Client: The target is a lysozyme inhibitor LprI-like N-terminal domain-containing protein from Burkholderiaceae.

Target sequence: MKNITIAALLFAVSTAAFSDGPAFNCAKASSKVEKMICADSTLSSADSVNADMYKEALQTTDNQNRVKQEQRQWLKMRNACQTADCISKAYDTRYNQFQHERLVNSGAVNLDGSTGH

Starting nanobody: QLQLVETGGGLVKPGGSLRLSCVVSGFTISFTFMAWVRQAPGKELEWVSSIYGKRGITYYEDSVKGRFTISTDNAKNTLYLQMSSLKPEDTAVYYCARGGQFPRSYDYWGQGTQVTVSS

In silico complex, binder last:
Amino acid sequence: MKNITIAALLFAVSTAAFSDGPAFNCAKASSKVEKMICADSTLSSADSVNADMYKEALQTTDNQNRVKQEQRQWLKMRNACQTADCISKAYDTRYNQFQHERLVNSGAVNLDGSTGH
Amino acid sequence: QLQLVETGGGLVKPGGSLRLSCVVSGFTISFTFMAWVRQAPGKELEWVSSIYGKRGITYYEDSVKGRFTISTDNAKNTLYLQMSSLKPEDTAVYYCARGGQFPRSYDYWGQGTQVTVSS
């Protein structure tokens, strides 16, 4: 498994930390999971991407309550993780869910993932 | 409707440069991790680089770092790979692909464009 980090750009990342950090305040991170996310630049980036996609999903959906409920359920699953690998898989799972819905909502794919139309 | 089309491949001498383009329709690339993946003759597929355009988050495979630059033109919904200091080992079919931040799988691919680096 390839582990890709941008740790070599730490000073550039700290200058751009306002844009690439997680969507929550790391100075107030209290849970083990939040602290792990803040300590890992790749997980921090994954959280920022999740926040972007959640915001976009709320803006484009015809059912905001469903999107909010799905996000709360997903957060419970992520917060139950004990390892960085578990957290990264949780972000990957949610990312794929958001991306699938974006394709369905645009008409690019059917609900079953086919491109028949 | 969903389509990824690569162009810009060709024959180039070692040390040369090429820019690959991938025009995408059917989804907005800036909100999606996009990747370049390559396959050399007789070899497995190899991830090259990924970008999440909205935040400018980029990743590179170690062997191309410093030589290749991934970028997007969000207005044209187009992904680029600027390749410099090309080596014979870079000879491959290059694919534009849609996937996640952690390059475990790709759900949509282009047809590929051939890059040949040869004296």

Consultant: Every verdict on binding here comes from evaluating predicted structures, so structures and outcomes alike are computed, not measured.

Client: Binder Arg55, in CDR2, lies against target Ser48 and forms a salt bridge with Asp52. Does Arg55 to Ser cost us any binding?

Consultant: Yes, predicted binding drops. The nanobody docks differently, with Ser55 only grazing target Ser45. A short, neutral serine probably cannot replace the charge pairing. The starting design remains the parent.

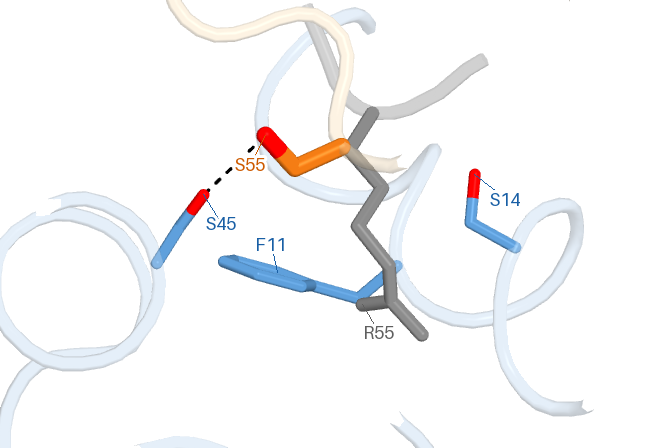
Arg55 to Ser near target Phe11, Ser14 and Ser45, with the old binder overlaid on the new pose (old side chain gray, new orange, target residues blue). These views use one predicted model apiece and draw its polar contacts as dashes; the text goes by what most predictions agree on, which may be fewer bonds.

Client: In CDR1, binder Phe33 contacts target Val49 and Tyr95, and its backbone hydrogen-bonds to that tyrosine. Determine whether binding rises after Phe33 to Trp.

Consultant: Yes, it rises in the prediction, and this becomes the parent. Trp33 keeps both interactions with target Tyr95 but leaves Val49, while binder Gly99 loses its backbone bond to that tyrosine. The larger ring may fill the space better, though the contacts alone don't explain the gain.

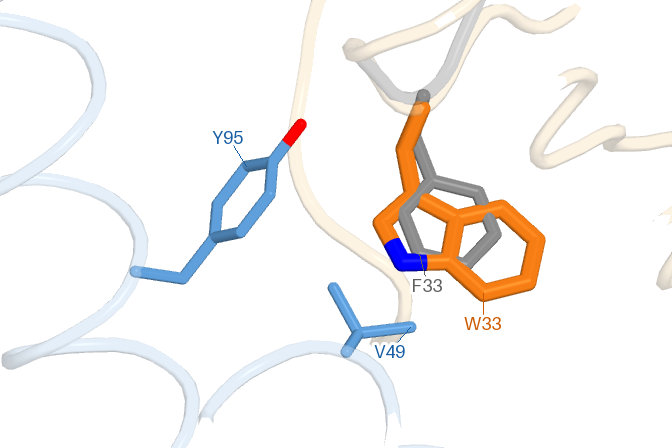
Phe33 to Trp, with target Val49 and Tyr95.

Client: Binder Arg55 now also bonds to the backbone of target Ser19, while binder Tyr59 skims target Ser41, Thr42 and Ser45. With Arg55 to Pro and Tyr59 to Asn, would binding get stronger?

Consultant: No, it would be expected to weaken, so the parent stays. Neither new residue holds a contact, and binder Lys54 stops resting on target Asp52. Losing the salt bridge is a plausible cause, but either mutation could contribute.

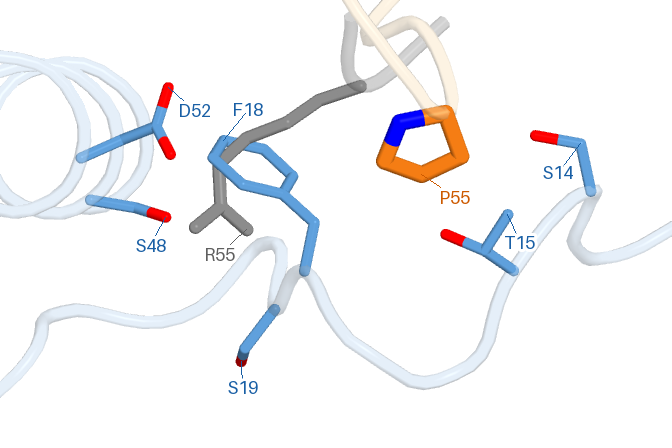
Arg55 to Pro, with target residues including Ser19, Ser48 and Asp52.

Client: In CDR3, binder Arg98 hydrogen-bonds to target Gln99 and leans on Leu103. Does Arg98 to Gly cost us anything?

Consultant: Yes, a great deal of predicted binding. Gly98 makes no lasting contact, the pose moves, and binder Tyr52 loses its hydrogen bond to target Asp52. The long side chain probably helps seat the nanobody, so we keep it.

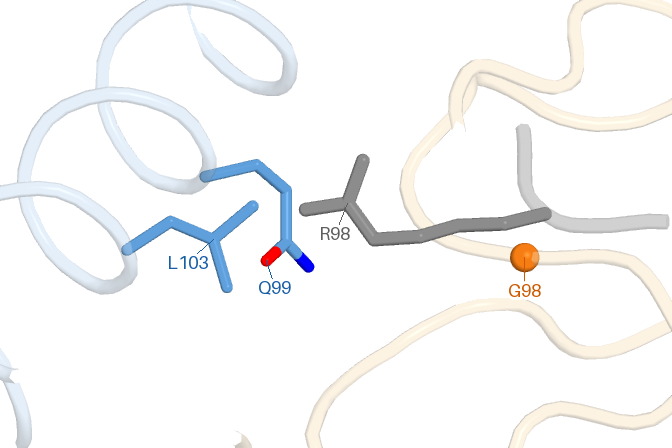
Arg98 to Gly, with target Gln99 and Leu103.

Client: Binder Gly26 brushes target Leu103, Ser106 and Ala108. Binder Phe31 rests against target Met53 and Arg102, its backbone bonded to Gln99. Does binding rise after Gly26 to His and Phe31 to His?

Consultant: No, modelled binding stays about flat, and the parent is unchanged. His26 remains peripheral, while His31 keeps the backbone bond and meets target Glu56. That bond needs no particular side chain, which may explain the tolerance.

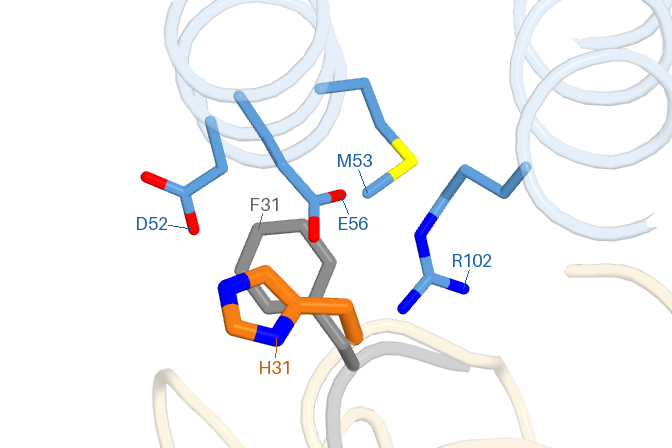
Phe31 to His, with target Asp52, Met53, Glu56 and Arg102.

Client: Binder Ile57, in CDR2, sits against target Ser45. If the binder carried Ile57 to Arg, would it bind more strongly?

Consultant: No, it is predicted to weaken sharply, and isoleucine stays. Yet Arg57 adds a salt bridge to target Asp20 and a hydrogen bond to Ser45, so the contacts don't explain this round. Stripping water from the new charge may cost more than those bonds return.

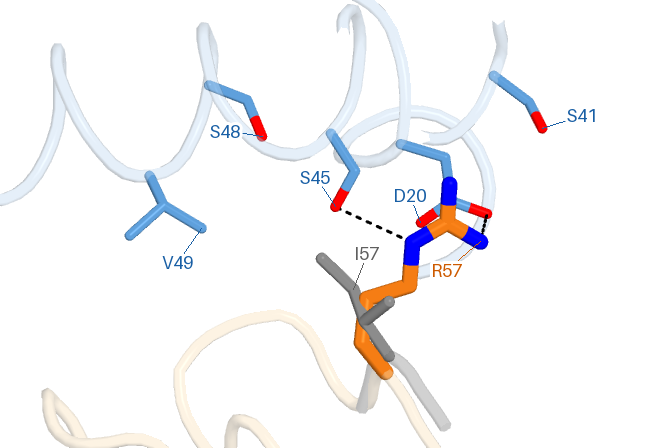
Ile57 to Arg, with target residues including Asp20, Ser45 and Val49.

Client: In CDR3, binder Gly100 just reaches target Tyr95, and binder Phe102 lies on target Thr42. Is there a cost to Gly100 to Trp with Phe102 to Asn?

Consultant: Yes, computed binding falls, and neither is kept. Trp100 only grazes target Thr42, Asn102 has no stable partner, and binder Gln101 loses its bond to that threonine's backbone. Added bulk at one position or a missing ring at the other could be responsible.

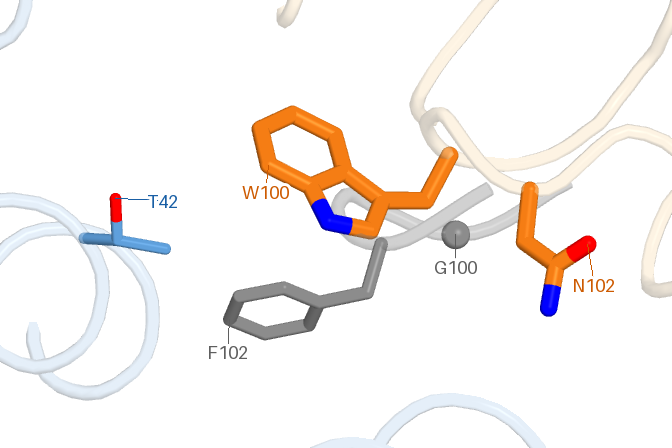
Phe102 to Asn and Gly100 to Trp near target Thr42, with the old binder overlaid on the new pose.

Client: Binder Thr28, in CDR1, has only glancing contact with target Arg102, as binder Gly100 does with target Tyr95. Determine whether binding rises after Thr28 to Val and Gly100 to Ala.

Consultant: Yes, predicted binding rises, and both enter the parent. Val28 has no steady contact, but Ala100 nestles against target Asp92 and Tyr95. In the adjusted pose, binder Phe102 gains packing and a backbone bond with target Asp92, though binder Arg98 loses its hydrogen bond. A methyl group may fill a small gap, but the round doesn't separate the mutations.

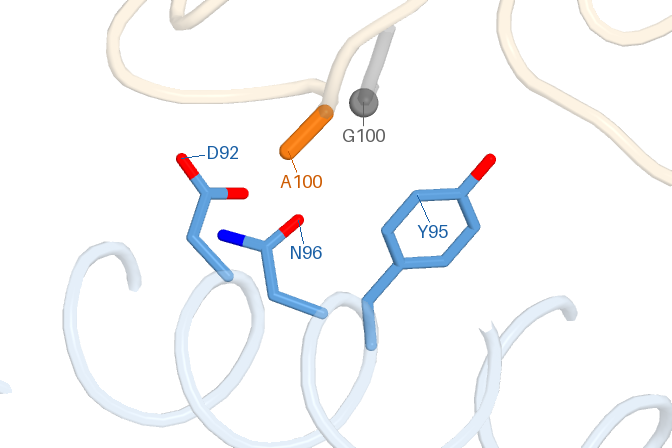
Gly100 to Ala, with target Asp92, Tyr95 and Asn96.

Client: Binder Thr32 skims target Tyr95 and Gln99, and binder Tyr59 now rests on target Thr42. Would Thr32 to Glu with Tyr59 to Gln strengthen binding?

Consultant: No, modelled binding weakens greatly, so both are dropped. Glu32 hydrogen-bonds to target Tyr95, but Gln59 makes only faint contact, and a shift takes binder Phe31 off target Asp52, Met53 and Glu56. The added charge or the lost ring may unsettle the fit.

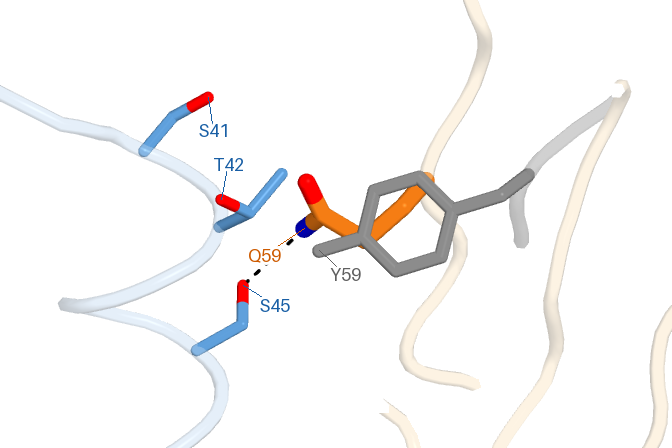
Tyr59 to Gln, with target Ser41, Thr42 and Ser45.

Client: Binder Tyr59 and Phe102 both touch target Thr42, and the phenylalanine also covers target Leu43, Ala46, Ser88 and Asp92. Do Tyr59 to Arg and Phe102 to Asn cost us binding?

Consultant: Yes, the predicted loss is large, and the parent stands. The pose moves, leaving Arg59 scarcely reaching target Thr42 and Asn102 scarcely reaching target Asp92. Polar replacements probably cannot reproduce the rings' broad packing.

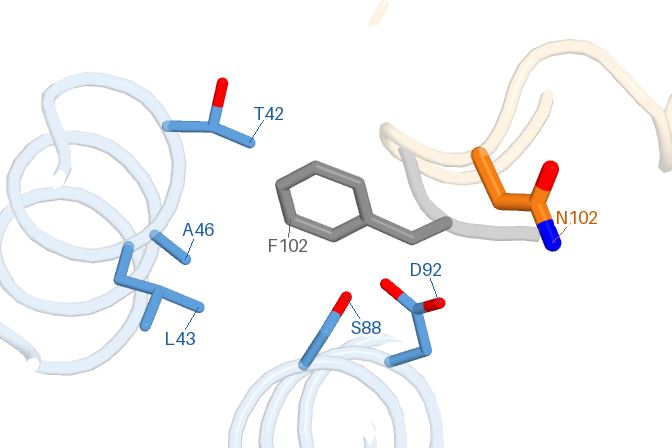
Phe102 to Asn, with target Thr42, Leu43, Ala46, Ser88 and Asp92.

Client: Binder Ile57 and Tyr59 meet target Ser45 and Thr42, respectively. Does binding rise after Ile57 to Thr and Tyr59 to Ala?

Consultant: No, it falls steeply in the model, and we keep the parent. Thr57 stays on target Ser45 and bonds to Asp20, but Ala59 loses touch, and binder Phe31 sheds packing as the pose shifts. Smaller side chains may give CDR2 too little support on this helix.

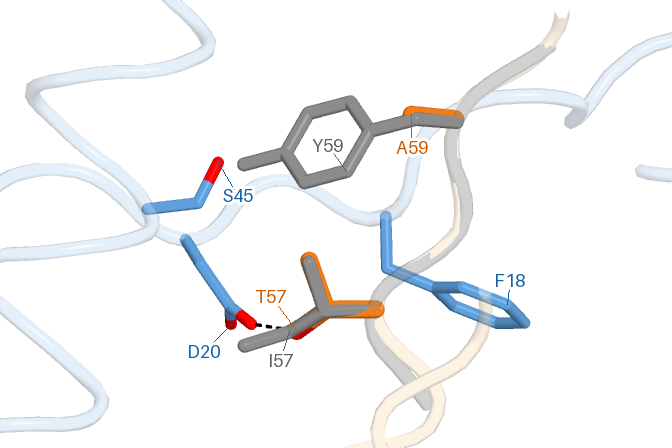
Ile57 to Thr and Tyr59 to Ala near target Phe18, Asp20 and Ser45, with the old binder overlaid on the new pose.

Client: Binder Trp33 holds target Tyr95, and binder Arg55 now pairs with target Asp20 and Asp52. With Trp33 to Met and Arg55 to Ser, would binding get stronger?

Consultant: No, it is predicted to be far weaker, so neither carries forward. No reliable pose emerges, leaving the new contacts unknown. The serine was already unfavorable alone, and methionine's share is unclear.

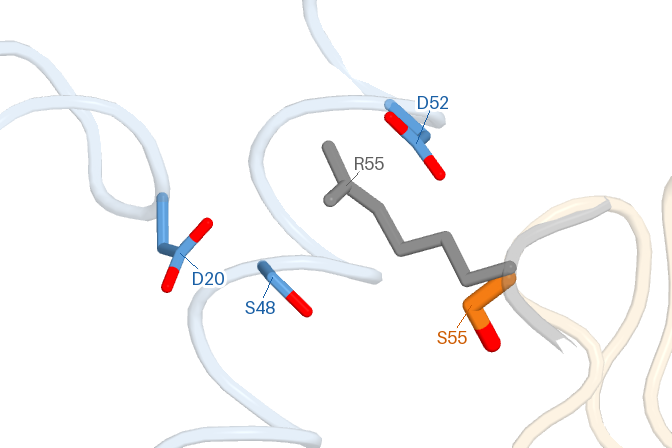
Arg55 to Ser near target Asp20, Ser48 and Asp52, with the variant overlaid on the parent's pose.

Client: Binder Phe27 brushes target Leu103, and binder Ala100 fits against target Asp92 and Tyr95. Do we lose anything with Phe27 to Trp and Ala100 to Tyr?

Consultant: Yes, computed binding suffers badly, and the parent stays. Trp27 remains marginal. Tyr100 contacts target Tyr95 and bonds to Asn96, but the pose moves and binder Tyr52 loses its bond to target Asp52. A large ring here may push the binder out of register.

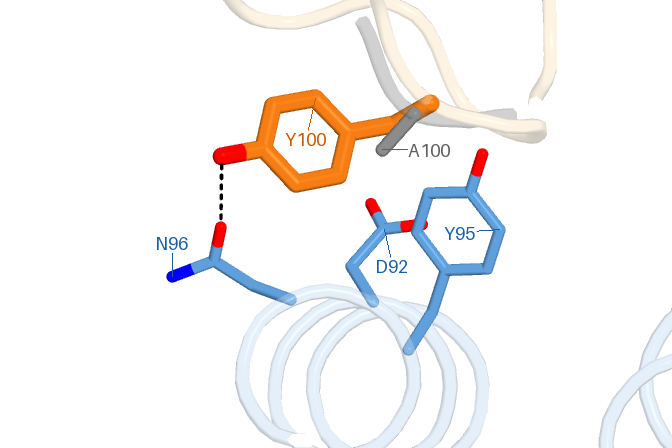
Ala100 to Tyr near target Asp92, Tyr95 and Asn96, with the old binder overlaid on the new pose.

Client: Binder Tyr59 lies on target Thr42, and binder Arg98 on target Leu103. Determine whether binding rises after Tyr59 to Ala and Arg98 to Glu.

Consultant: No, predicted binding falls a long way, and both are discarded. Glu98 hydrogen-bonds to target Tyr95 and Gln99, but Ala59 has no lasting contact and binder Phe31 again loses packing. The new polar bonds apparently cannot make up for that.

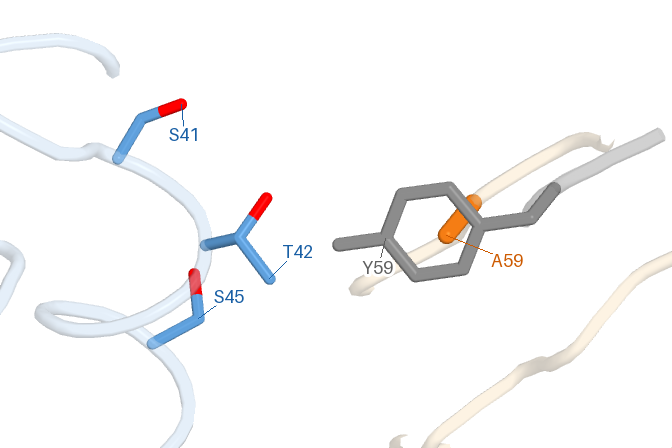
Tyr59 to Ala, with target Ser41, Thr42 and Ser45.

Client: Binder Phe31 touches target Asp52, Met53, Glu56 and Arg102, while binder Pro103 grazes target Asp92. Would Phe31 to Ile with Pro103 to Ser strengthen binding?

Consultant: Yes, it is predicted to get stronger, making this the parent. In a shifted pose, Ile31 keeps the backbone bond to target Gln99 and the packing on Arg102. Binder Ser103 gains a backbone bond to target Asp92. Serine has the backbone NH that proline lacks, which may help, though neither mutation is isolated.

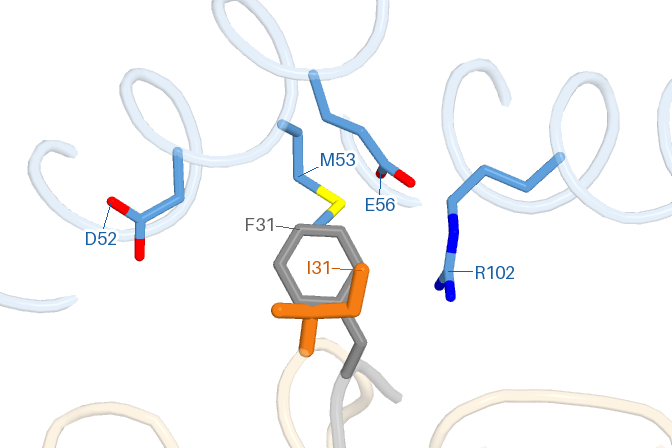
Phe31 to Ile, with target Asp52, Met53, Glu56 and Arg102.

Client: Binder Ile31 has those contacts, and binder Phe102 spans target Thr42, Ala46, Ser88 and Asp92. Do Ile31 to Asn and Phe102 to Leu cost us anything?

Consultant: Yes, expected binding drops heavily, so the parent holds. The pose is too uncertain to assign contacts. Leucine may be a poor substitute for the flat ring, or asparagine for the nonpolar isoleucine.

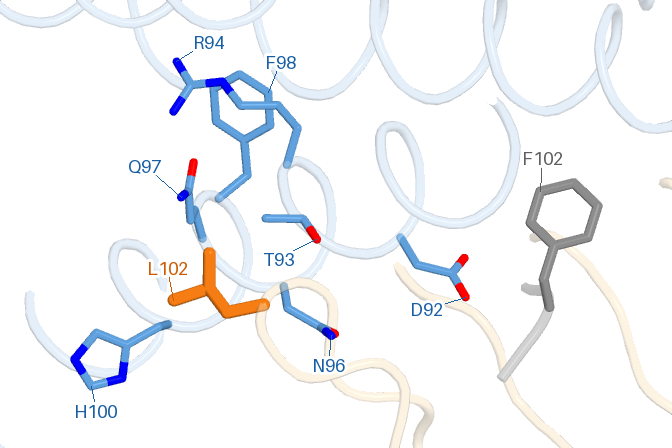
Phe102 to Leu near target residues including Asp92, Thr93 and Asn96, with the variant overlaid on the parent's pose.

Client: Binder Arg55 still lies along target Ser48 and pairs with Asp52. Does binding rise after Arg55 to Tyr?

Consultant: No, it falls sharply in the prediction, with no trustworthy pose, and arginine stays. Bulky tyrosine fares poorly, as small serine does, suggesting that the positive charge matters.

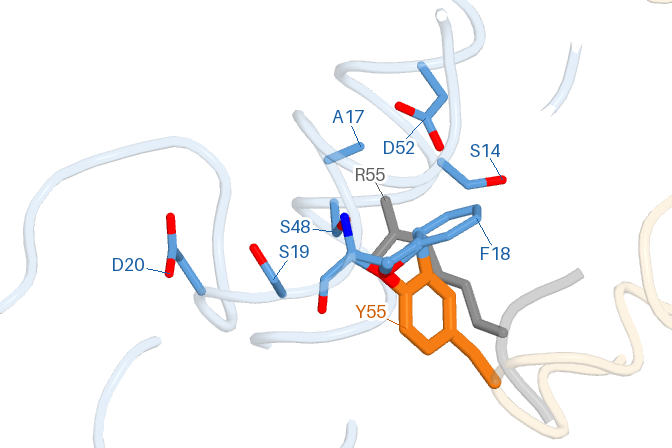
Arg55 to Tyr, with target residues including Asp20, Ser48 and Asp52.

Client: Binder Trp33 engages target Tyr95. Binder Gln101 bonds to the backbone of target Thr42, touches Ala46 and uses its own backbone to bond to Asp92. With Trp33 to Phe and Gln101 to Phe, would binding get stronger?

Consultant: No, modelled binding is much weaker, and neither is adopted. Phe33 retains target Tyr95. Phe101 spreads over target Thr42, Ser45, Ala46 and Val49 but loses the bond to that threonine, and binder Ile57 and Ala100 lose packing. Both mutations may contribute, since tryptophan already outranks phenylalanine at position 33.

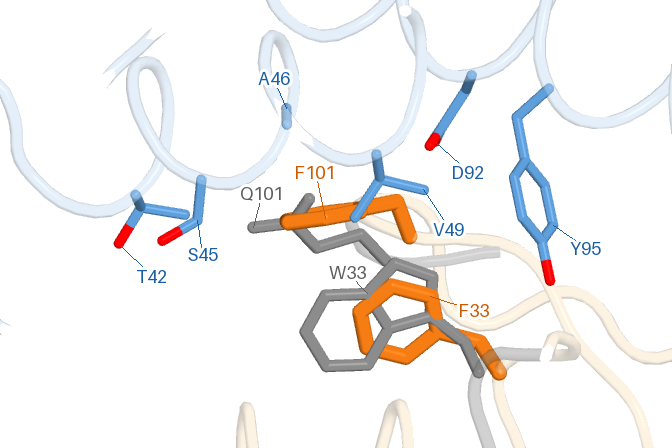
Gln101 to Phe and Trp33 to Phe, with target residues including Thr42, Ala46, Val49 and Tyr95.

Client: Binder Ile31 contacts target Gln99 and Arg102, and binder Ala100 contacts target Asp92 and Tyr95. Is there a cost to Ile31 to Phe with Ala100 to Asn?

Consultant: Yes, a large predicted cost, so the parent stays. The nanobody sits differently, with Phe31 on target Asp52, Met53 and Glu56 but missing its backbone bond, and binder Asn100 disengaged. Earlier parents tolerate Phe31, so asparagine may be too large or polar for alanine's niche.

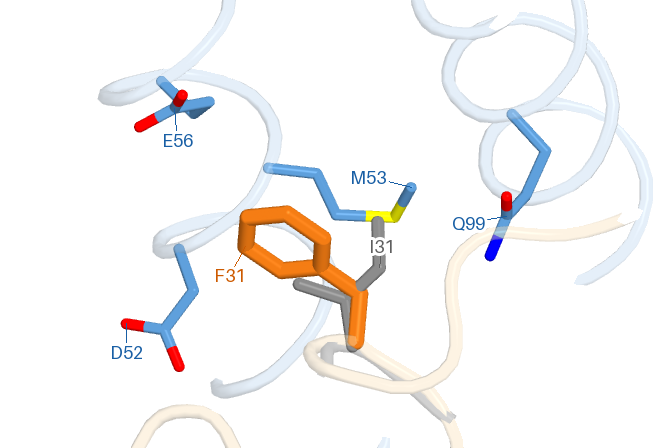
Ile31 to Phe near target Asp52, Met53, Glu56 and Gln99, with the old binder overlaid on the new pose.

Client: Which variant ranks highest overall?

Consultant: The one carrying Thr28 to Val, Phe31 to Ile, Phe33 to Trp, Gly100 to Ala and Pro103 to Ser. Its predicted binding is far better than the starting design's, and its interface is modelled with confidence.

Its sequence: QLQLVETGGGLVKPGGSLRLSCVVSGFVISITWMAWVRQAPGKELEWVSSIYGKRGITYYEDSVKGRFTISTDNAKNTLYLQMSSLKPEDTAVYYCARGAQFSRSYDYWGQGTQVTVSS

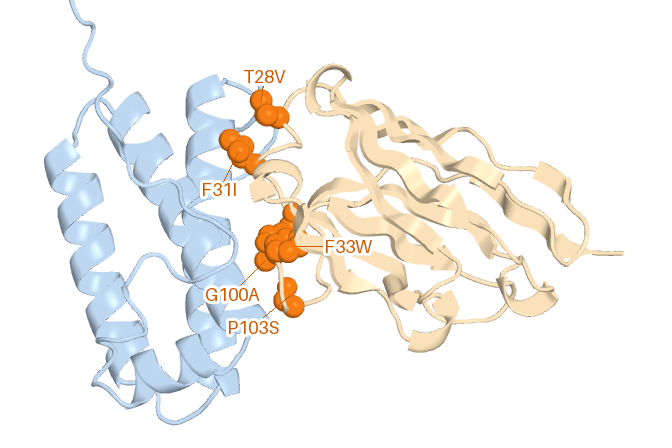
The whole final complex, target pale blue and binder pale orange, with side chains that differ from the start as orange spheres.

Client: What does this target want from a binder?

Consultant: The predictions favor a close fit to its helices. Around target Asp92 and Tyr95, they favor tryptophan at binder position 33, a small alanine at 100, and a backbone at 101 to 103 that can hydrogen-bond to the aspartate. Binder Ile31 and the long Arg98 extend the contact to target Gln99, Arg102 and Leu103.

Along target Thr42 to Asp52, they favor the binder's positive Arg55, alongside Tyr52 and Lys54, with nonpolar Ile57, hydrogen-bonding Gln101, and aromatic Tyr59 and Phe102. Single mutations support the choices at 33, 55, 57 and 98, while the rest depend on paired mutations or contacts alone.

The predictions argue against removing the binder's arginines at 55 and 98, losing its rings at 59 and 102, putting arginine at 57, or going larger than alanine at 100. An extra polar bond seldom appears worth disturbing the surrounding fit.